The target is the phosphocarrier protein HPr from Chlamydia.

Target sequence: MNEPTRTYLESEKDTQDQIEELQATCIVKNAAGIHVRPAGVIVRLFDGEPCDVHFTYAGKTINAKSIMSILMLGAPQGGEILVTIRSKEAHRILQKIQDAFSSGFGEL

Starting binder sequence: QNIIEIFEKIADIILKRIFRDEDELEEEDEDDLKRRRRYEKKYDRFLDLLELLFKIFKKIIKIQNQ

Structure prediction before any mutation:
Amino acid sequence: MNEPTRTYLESEKDTQDQIEELQATCIVKNAAGIHVRPAGVIVRLFDGEPCDVHFTYAGKTINAKSIMSILMLGAPQGGEILVTIRSKEAHRILQKIQDAFSSGFGEL
Amino acid sequence: QNIIEIFEKIADIILKRIFRDEDELEEEDEDDLKRRRRYEKKYDRFLDLLELLFKIFKKIIKIQNQ
């Protein structure tokens, strides 16, 4: 009885082609919170990126590629936003948005 | 027209202009500081206008939902 021929070679292809879903909590550090300037930075970050990105704050989940949705979320300073990213490049994209939050969107 | 859609279109036009100018800045050489200061002033003005527009559209949306 021959063993299955499924091999680890498929795992290499799967790793490169896999869409990953990553989550991280990011803190709103800038005093004004998420107003138009930070929202513009966020939308620019994701522009042209092949990803699904959502922000969850205070029980509401919105599409982070929509500047109106980001603005209506209205997260203040100290707000904890759960960032969810689905992409083949989820690690790189998550790092970009984490860096933006860490810098207070240039408003520190 | 849906007011949300109108705001998104206006914001898209403004942000695409800002992104294009930023991309041009990143391709510049040793005068990055001077161009960055001019870019930041232009960026601030556009975003201030968009902030005002958001406040207006938010109020309109509340009226429409009553």

Every structure and change in binding described here is a computed prediction, not a measurement.

What happens on changing the binder's alanine 11 to isoleucine, where the alanine rests against the target's Ile67? The substitution is predicted to be tolerated, and the parent, the best design so far, stays. Ile11 meets the target's Met68 instead, and the binder shifts, gaining some contacts and losing others, including the hydrogen bond from its Glu8 to the target's Ser66. The gains and losses may cancel.

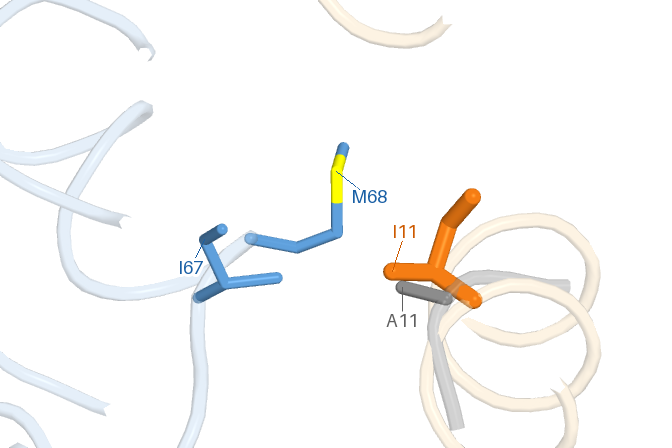
Alanine 11 to isoleucine near the target's Ile67 and Met68, with the old binder laid onto the new pose, the old side chain gray, the new one orange and target residues blue. Dashes in these pictures mark polar contacts in a single prediction; only those that persist from model to model count as bonds in the text.

The binder's Glu22 forms a salt bridge with the target's Arg44, so what follows from glutamate 22 to valine? The variant is predicted to bind much more weakly and is dropped. Valine makes no lasting contact with the target, and losing the charge pair probably accounts for much of the cost.

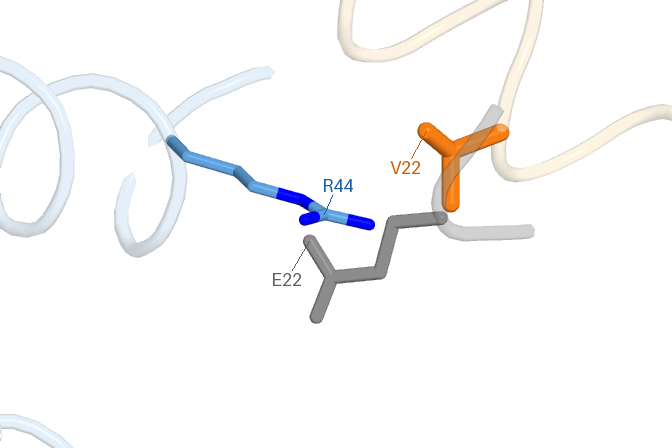
Glutamate 22 to valine, with the target's Arg44.

How about phenylalanine 19 to serine, where the binder's ring lies against that same arginine? This is predicted to be harmless, though no improvement, so the parent stays. Ser19 hydrogen-bonds to Arg44, and the binder's Leu15 now reaches the arginine too, which may compensate for the missing ring.

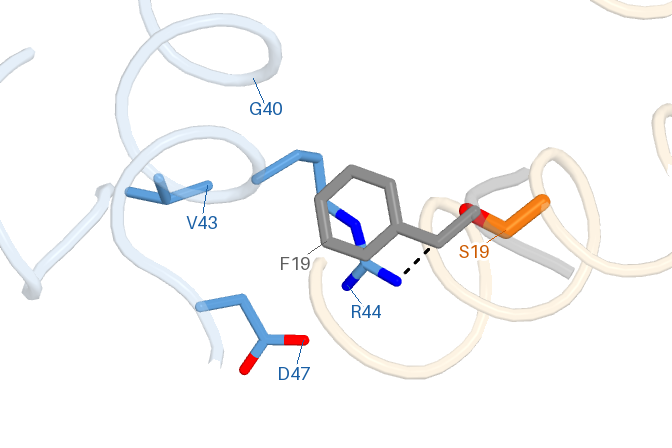
Phenylalanine 19 to serine, with the target's Gly40, Val43, Arg44 and Asp47.

The binder's Glu8 touches the target's Ser66 and Met68, hydrogen-bonding to the serine and to the methionine's backbone. How does glutamate 8 to tryptophan fare? It is predicted to be severely damaging. The ring contacts the target's Met68 and Leu71, but both hydrogen bonds vanish, the pose moves, and the binder's Phe7 and Leu15 lose contacts. Hydrophobic bulk seems a poor replacement for a hydrogen-bond acceptor here.

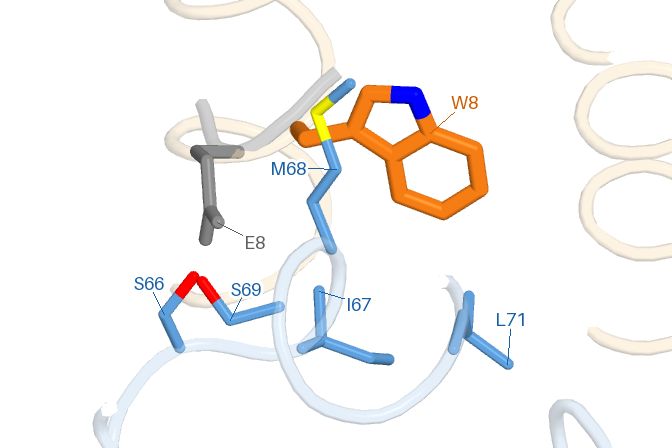
Glutamate 8 to tryptophan, with the target's Ser66, Ile67, Met68, Ser69 and Leu71.

What does aspartate 21 to valine do, at a binder position with no stable target contact? The variant is predicted to bind much more tightly and becomes the parent. Val21 makes no stable contact either. However, the binder's Leu15 gains the target's Ile67, and its Phe19 gains the target's Val43 and a backbone hydrogen bond with Arg44, while binder residues 4, 7 and 8 each lose a contact. The effect appears indirect, perhaps through how the first helix settles.

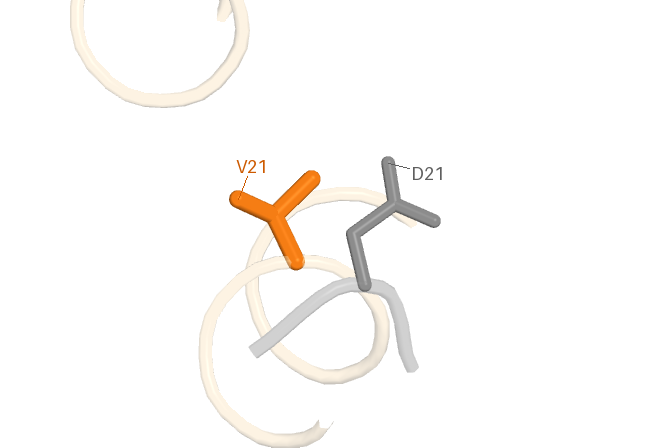
Aspartate 21 to valine, with the old binder laid onto the new pose and no target residue close enough to draw.

In the binder's second helix, Tyr43 hydrogen-bonds to the target's Arg37, and Leu50 touches the target's Ile67. What comes of tyrosine 43 to glutamate together with leucine 50 to isoleucine? The pair is far inferior by the score and is discarded. Glu43 finds no regular partner, although its charge might seem to suit an arginine, while Ile50 keeps Ile67 and adds the target's Val36. The lost hydrogen bond is a plausible cause, but the two effects cannot be separated.

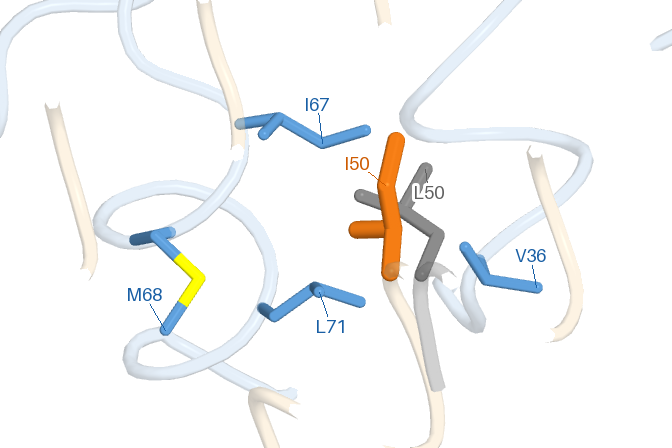
Leucine 50 to isoleucine, with the target's Val36, Ile67, Met68 and Leu71.

This round combines lysine 16 to arginine with glutamate 51 to tyrosine. Given that the binder's Lys16 forms a salt bridge with the target's Asp47 and its Glu51 lies against the target's Val36, what is the result? The combination is predicted to be very harmful. Both new residues keep those partners, but the binder's Phe57 loses the target's Met72. Larger side chains may disturb the fit, though neither can be blamed alone.

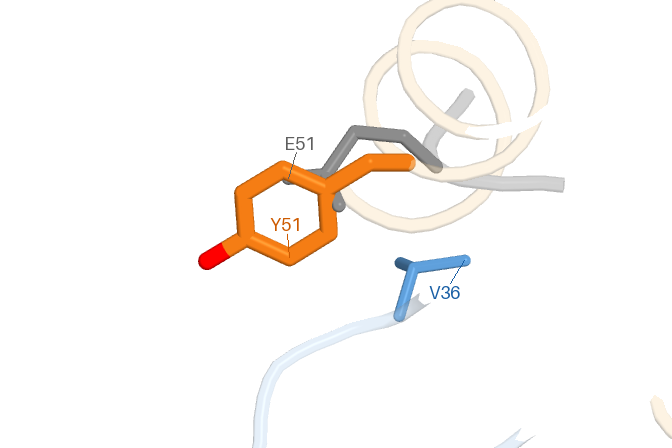
Glutamate 51 to tyrosine, with the target's Val36.

In the parent, Glu8 hydrogen-bonds to the target's Ser66 and touches its Met68, while Leu15 meets the target's Ile67. What of glutamate 8 to aspartate with leucine 15 to tyrosine? Binding is predicted to be weaker, so the parent stays. Asp8 hydrogen-bonds to Ser66 and the Met68 backbone, but Tyr15 only grazes the target's Asp47. The pose shifts, and the binder's Phe19 comes away from the target's Val43 and Arg44. That lost packing may be responsible, whichever substitution causes it.

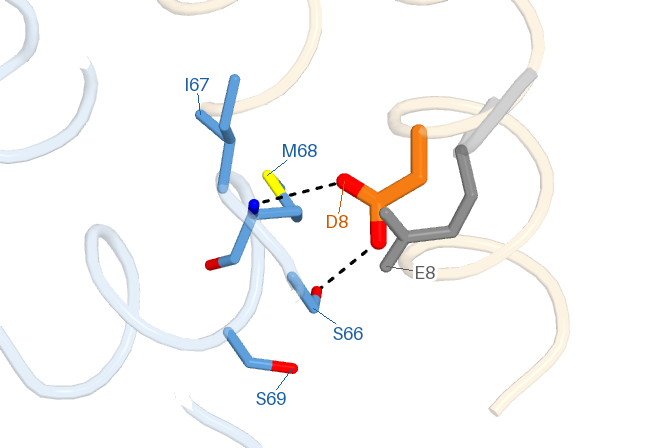
Glutamate 8 to aspartate, with the target's Ser66, Ile67, Met68 and Ser69.

The binder's Phe54 sits against a hydrophobic patch formed by the target's Met68, Leu71 and Met72. What is the effect of phenylalanine 54 to methionine? It is predicted to be strongly damaging. Methionine reaches the same residues, so the contacts alone do not explain the loss. A broad, rigid ring may cover this patch better than a flexible chain does.

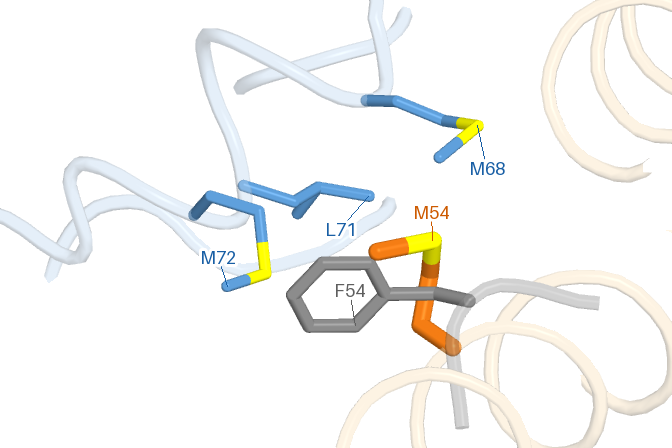
Phenylalanine 54 to methionine, with the target's Met68, Leu71 and Met72.

What about phenylalanine 57 to tyrosine together with lysine 62 to alanine, where the binder's Phe57 touches the target's Met68 and Met72 and its Lys62 has no consistent contact? The pair is predicted to be advantageous, and this design becomes the parent. Tyr57 retains both methionines, and Ala62 remains out of contact. The added hydroxyl could suit a partly exposed site, or alanine could steady the helix, but neither substitution can claim the gain alone.

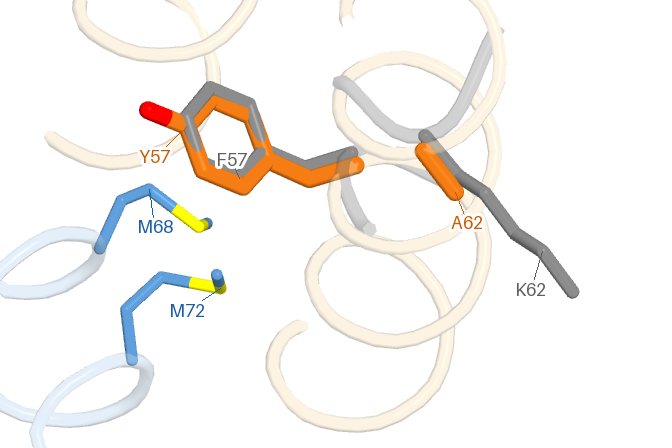
Phenylalanine 57 to tyrosine and lysine 62 to alanine, with the target's Met68 and Met72.

The binder's Ile61 only brushes the target's Met72, so how does isoleucine 61 to valine compare? It is predicted to be tolerated, leaving the parent in place. Valine brushes Met72 just as lightly, and the binder's Ala11 picks up the target's Met68. So marginal a contact probably depends little on one methyl group.

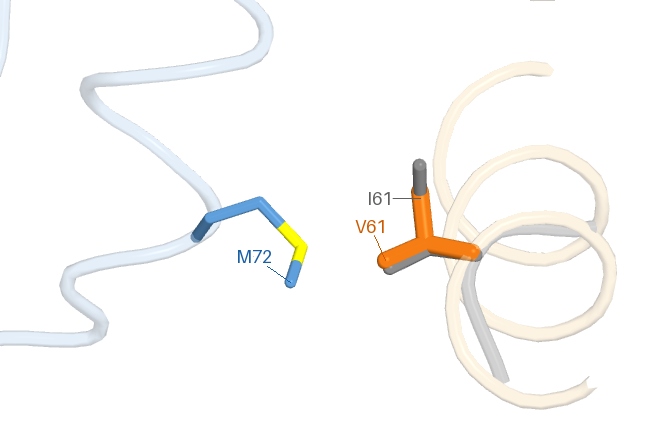
Isoleucine 61 to valine, with the target's Met72.

The binder's Leu47 lies against the target's Val36 and Arg37, whereas its Gln64 has no lasting partner. What do leucine 47 to isoleucine and glutamine 64 to alanine do together? The variant is about level by the score and is not kept. Ile47 holds both contacts, Ala64 makes none, and the binder's Leu50 gains Val36. Exchanging hydrophobic side chains of equal size seems to preserve the fit.

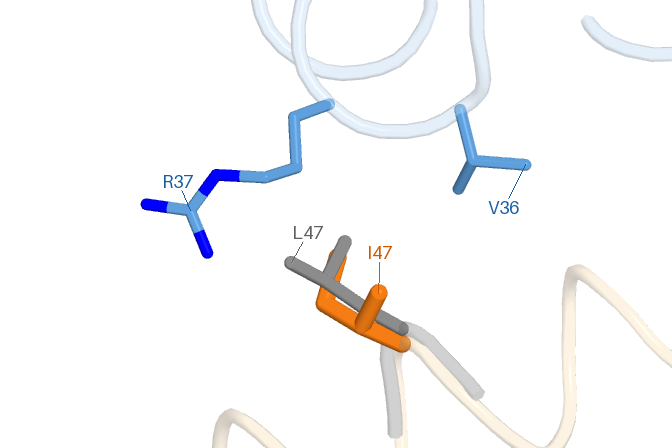
Leucine 47 to isoleucine, with the target's Val36 and Arg37.

Returning to the binder's salt bridge with the target's Arg44, what happens with glutamate 22 to aspartate? The prediction is much weaker binding. Asp22 still forms the bridge, and the binder's Leu50 gains the target's Val36, so no missing contact explains it. With valine also unfavorable, the position appears to need glutamate's reach as well as its charge.

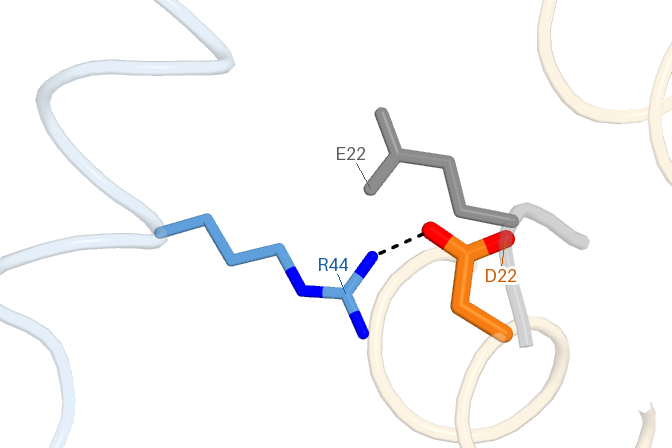
Glutamate 22 to aspartate, with the target's Arg44.

The parent's Phe19 now touches the target's Val43, Arg44 and Asp47 and has a backbone hydrogen bond with Arg44, while its Leu47 meets the target's Val36 and Arg37. How does phenylalanine 19 to serine fare alongside leucine 47 to isoleucine? The pair is predicted to be highly damaging. Ser19 offers only a hydrogen bond to Arg44, Ile47 keeps only Val36, and the binder's Lys16 loses its salt bridge with Asp47. The ring may have more to lose than it did in the starting design.

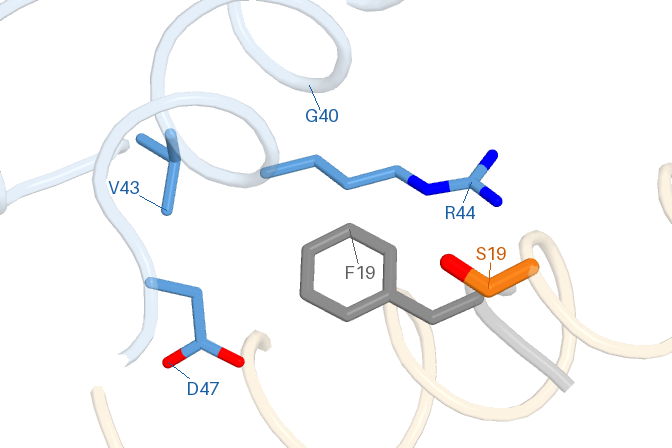
Phenylalanine 19 to serine, with the target's Gly40, Val43, Arg44 and Asp47.

And what of leucine 47 to isoleucine alone, at that same binder contact with the target's Val36 and Arg37? It is predicted to be harmless, with no clear gain, and the parent stays. Ile47 keeps both partners, and a few contacts appear elsewhere. This points to the serine, alone or in combination, as the source of the previous round's loss. A substitution tolerated in one parent can evidently be costly in another setting.

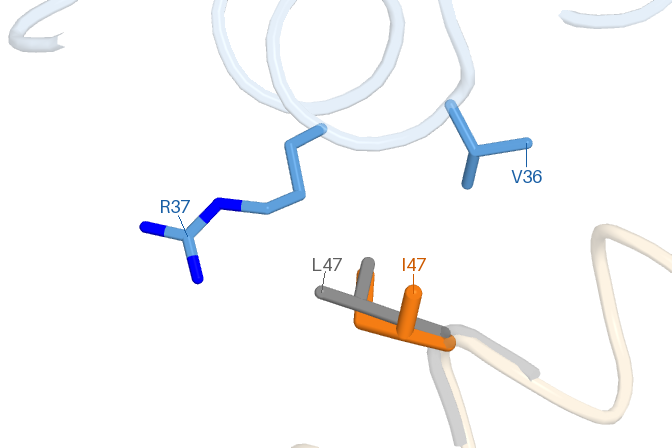
Leucine 47 to isoleucine, with the target's Val36 and Arg37.

What does phenylalanine 54 to leucine do, where the binder's ring covers the target's Met68, Leu71 and Met72? The variant is far inferior by the score. Leucine touches the same trio, while the binder's Leu47 loses the target's Arg37 and its Ala11 gains Met68. Taken with the methionine result, this suggests that the ring's size and shape matter beyond hydrophobicity.

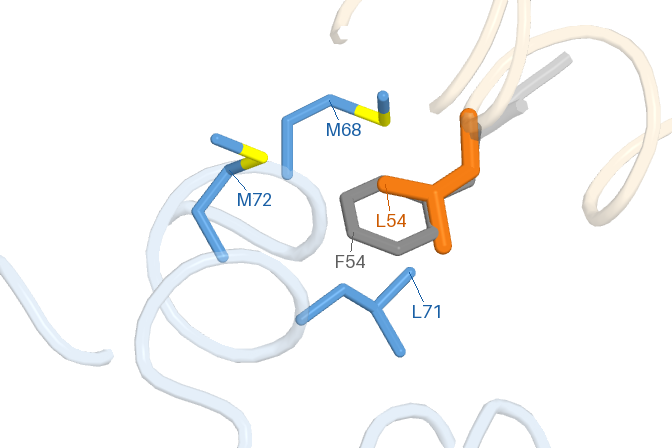
Phenylalanine 54 to leucine, with the target's Met68, Leu71 and Met72.

The best design overall carries aspartate 21 to valine, phenylalanine 57 to tyrosine and lysine 62 to alanine. It is predicted to bind much more tightly than the starting design, with a confidently modelled interface.

Final binder sequence: QNIIEIFEKIADIILKRIFRVEDELEEEDEDDLKRRRRYEKKYDRFLDLLELLFKIYKKIIAIQNQ

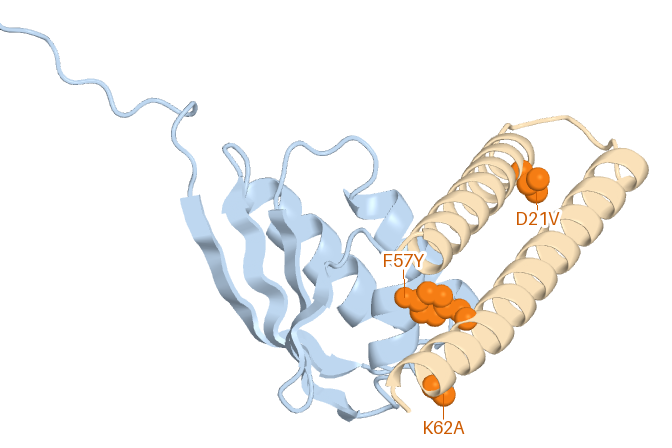
The final complex, with the target pale blue, the binder pale orange and the side chains that differ from the start as orange spheres.

The predictions favor a binder that covers the target's Met68, Leu71 and Met72 with phenylalanine at position 54, supported by an aromatic residue at 57. Around the target's Val43, Arg44 and Asp47, they favor glutamate at binder position 22 and, in the improved designs, phenylalanine at 19, with Lys16 and Asp23 supplying further salt bridges. Binder position 8 suits a hydrogen-bond acceptor facing the target's Ser66. Leucine at 15 fits the target's Val43 and Ile67, and either leucine or isoleucine at 47 fits its Val36 and Arg37. Valine is favored over aspartate at binder position 21, despite making no direct contact.

They disfavor methionine or leucine at binder position 54, valine or aspartate at 22, and tryptophan at 8. The paired substitutions at 43 and 50, at 16 and 51, and at 8 and 15 also lower predicted binding, though the blame within each pair is unresolved.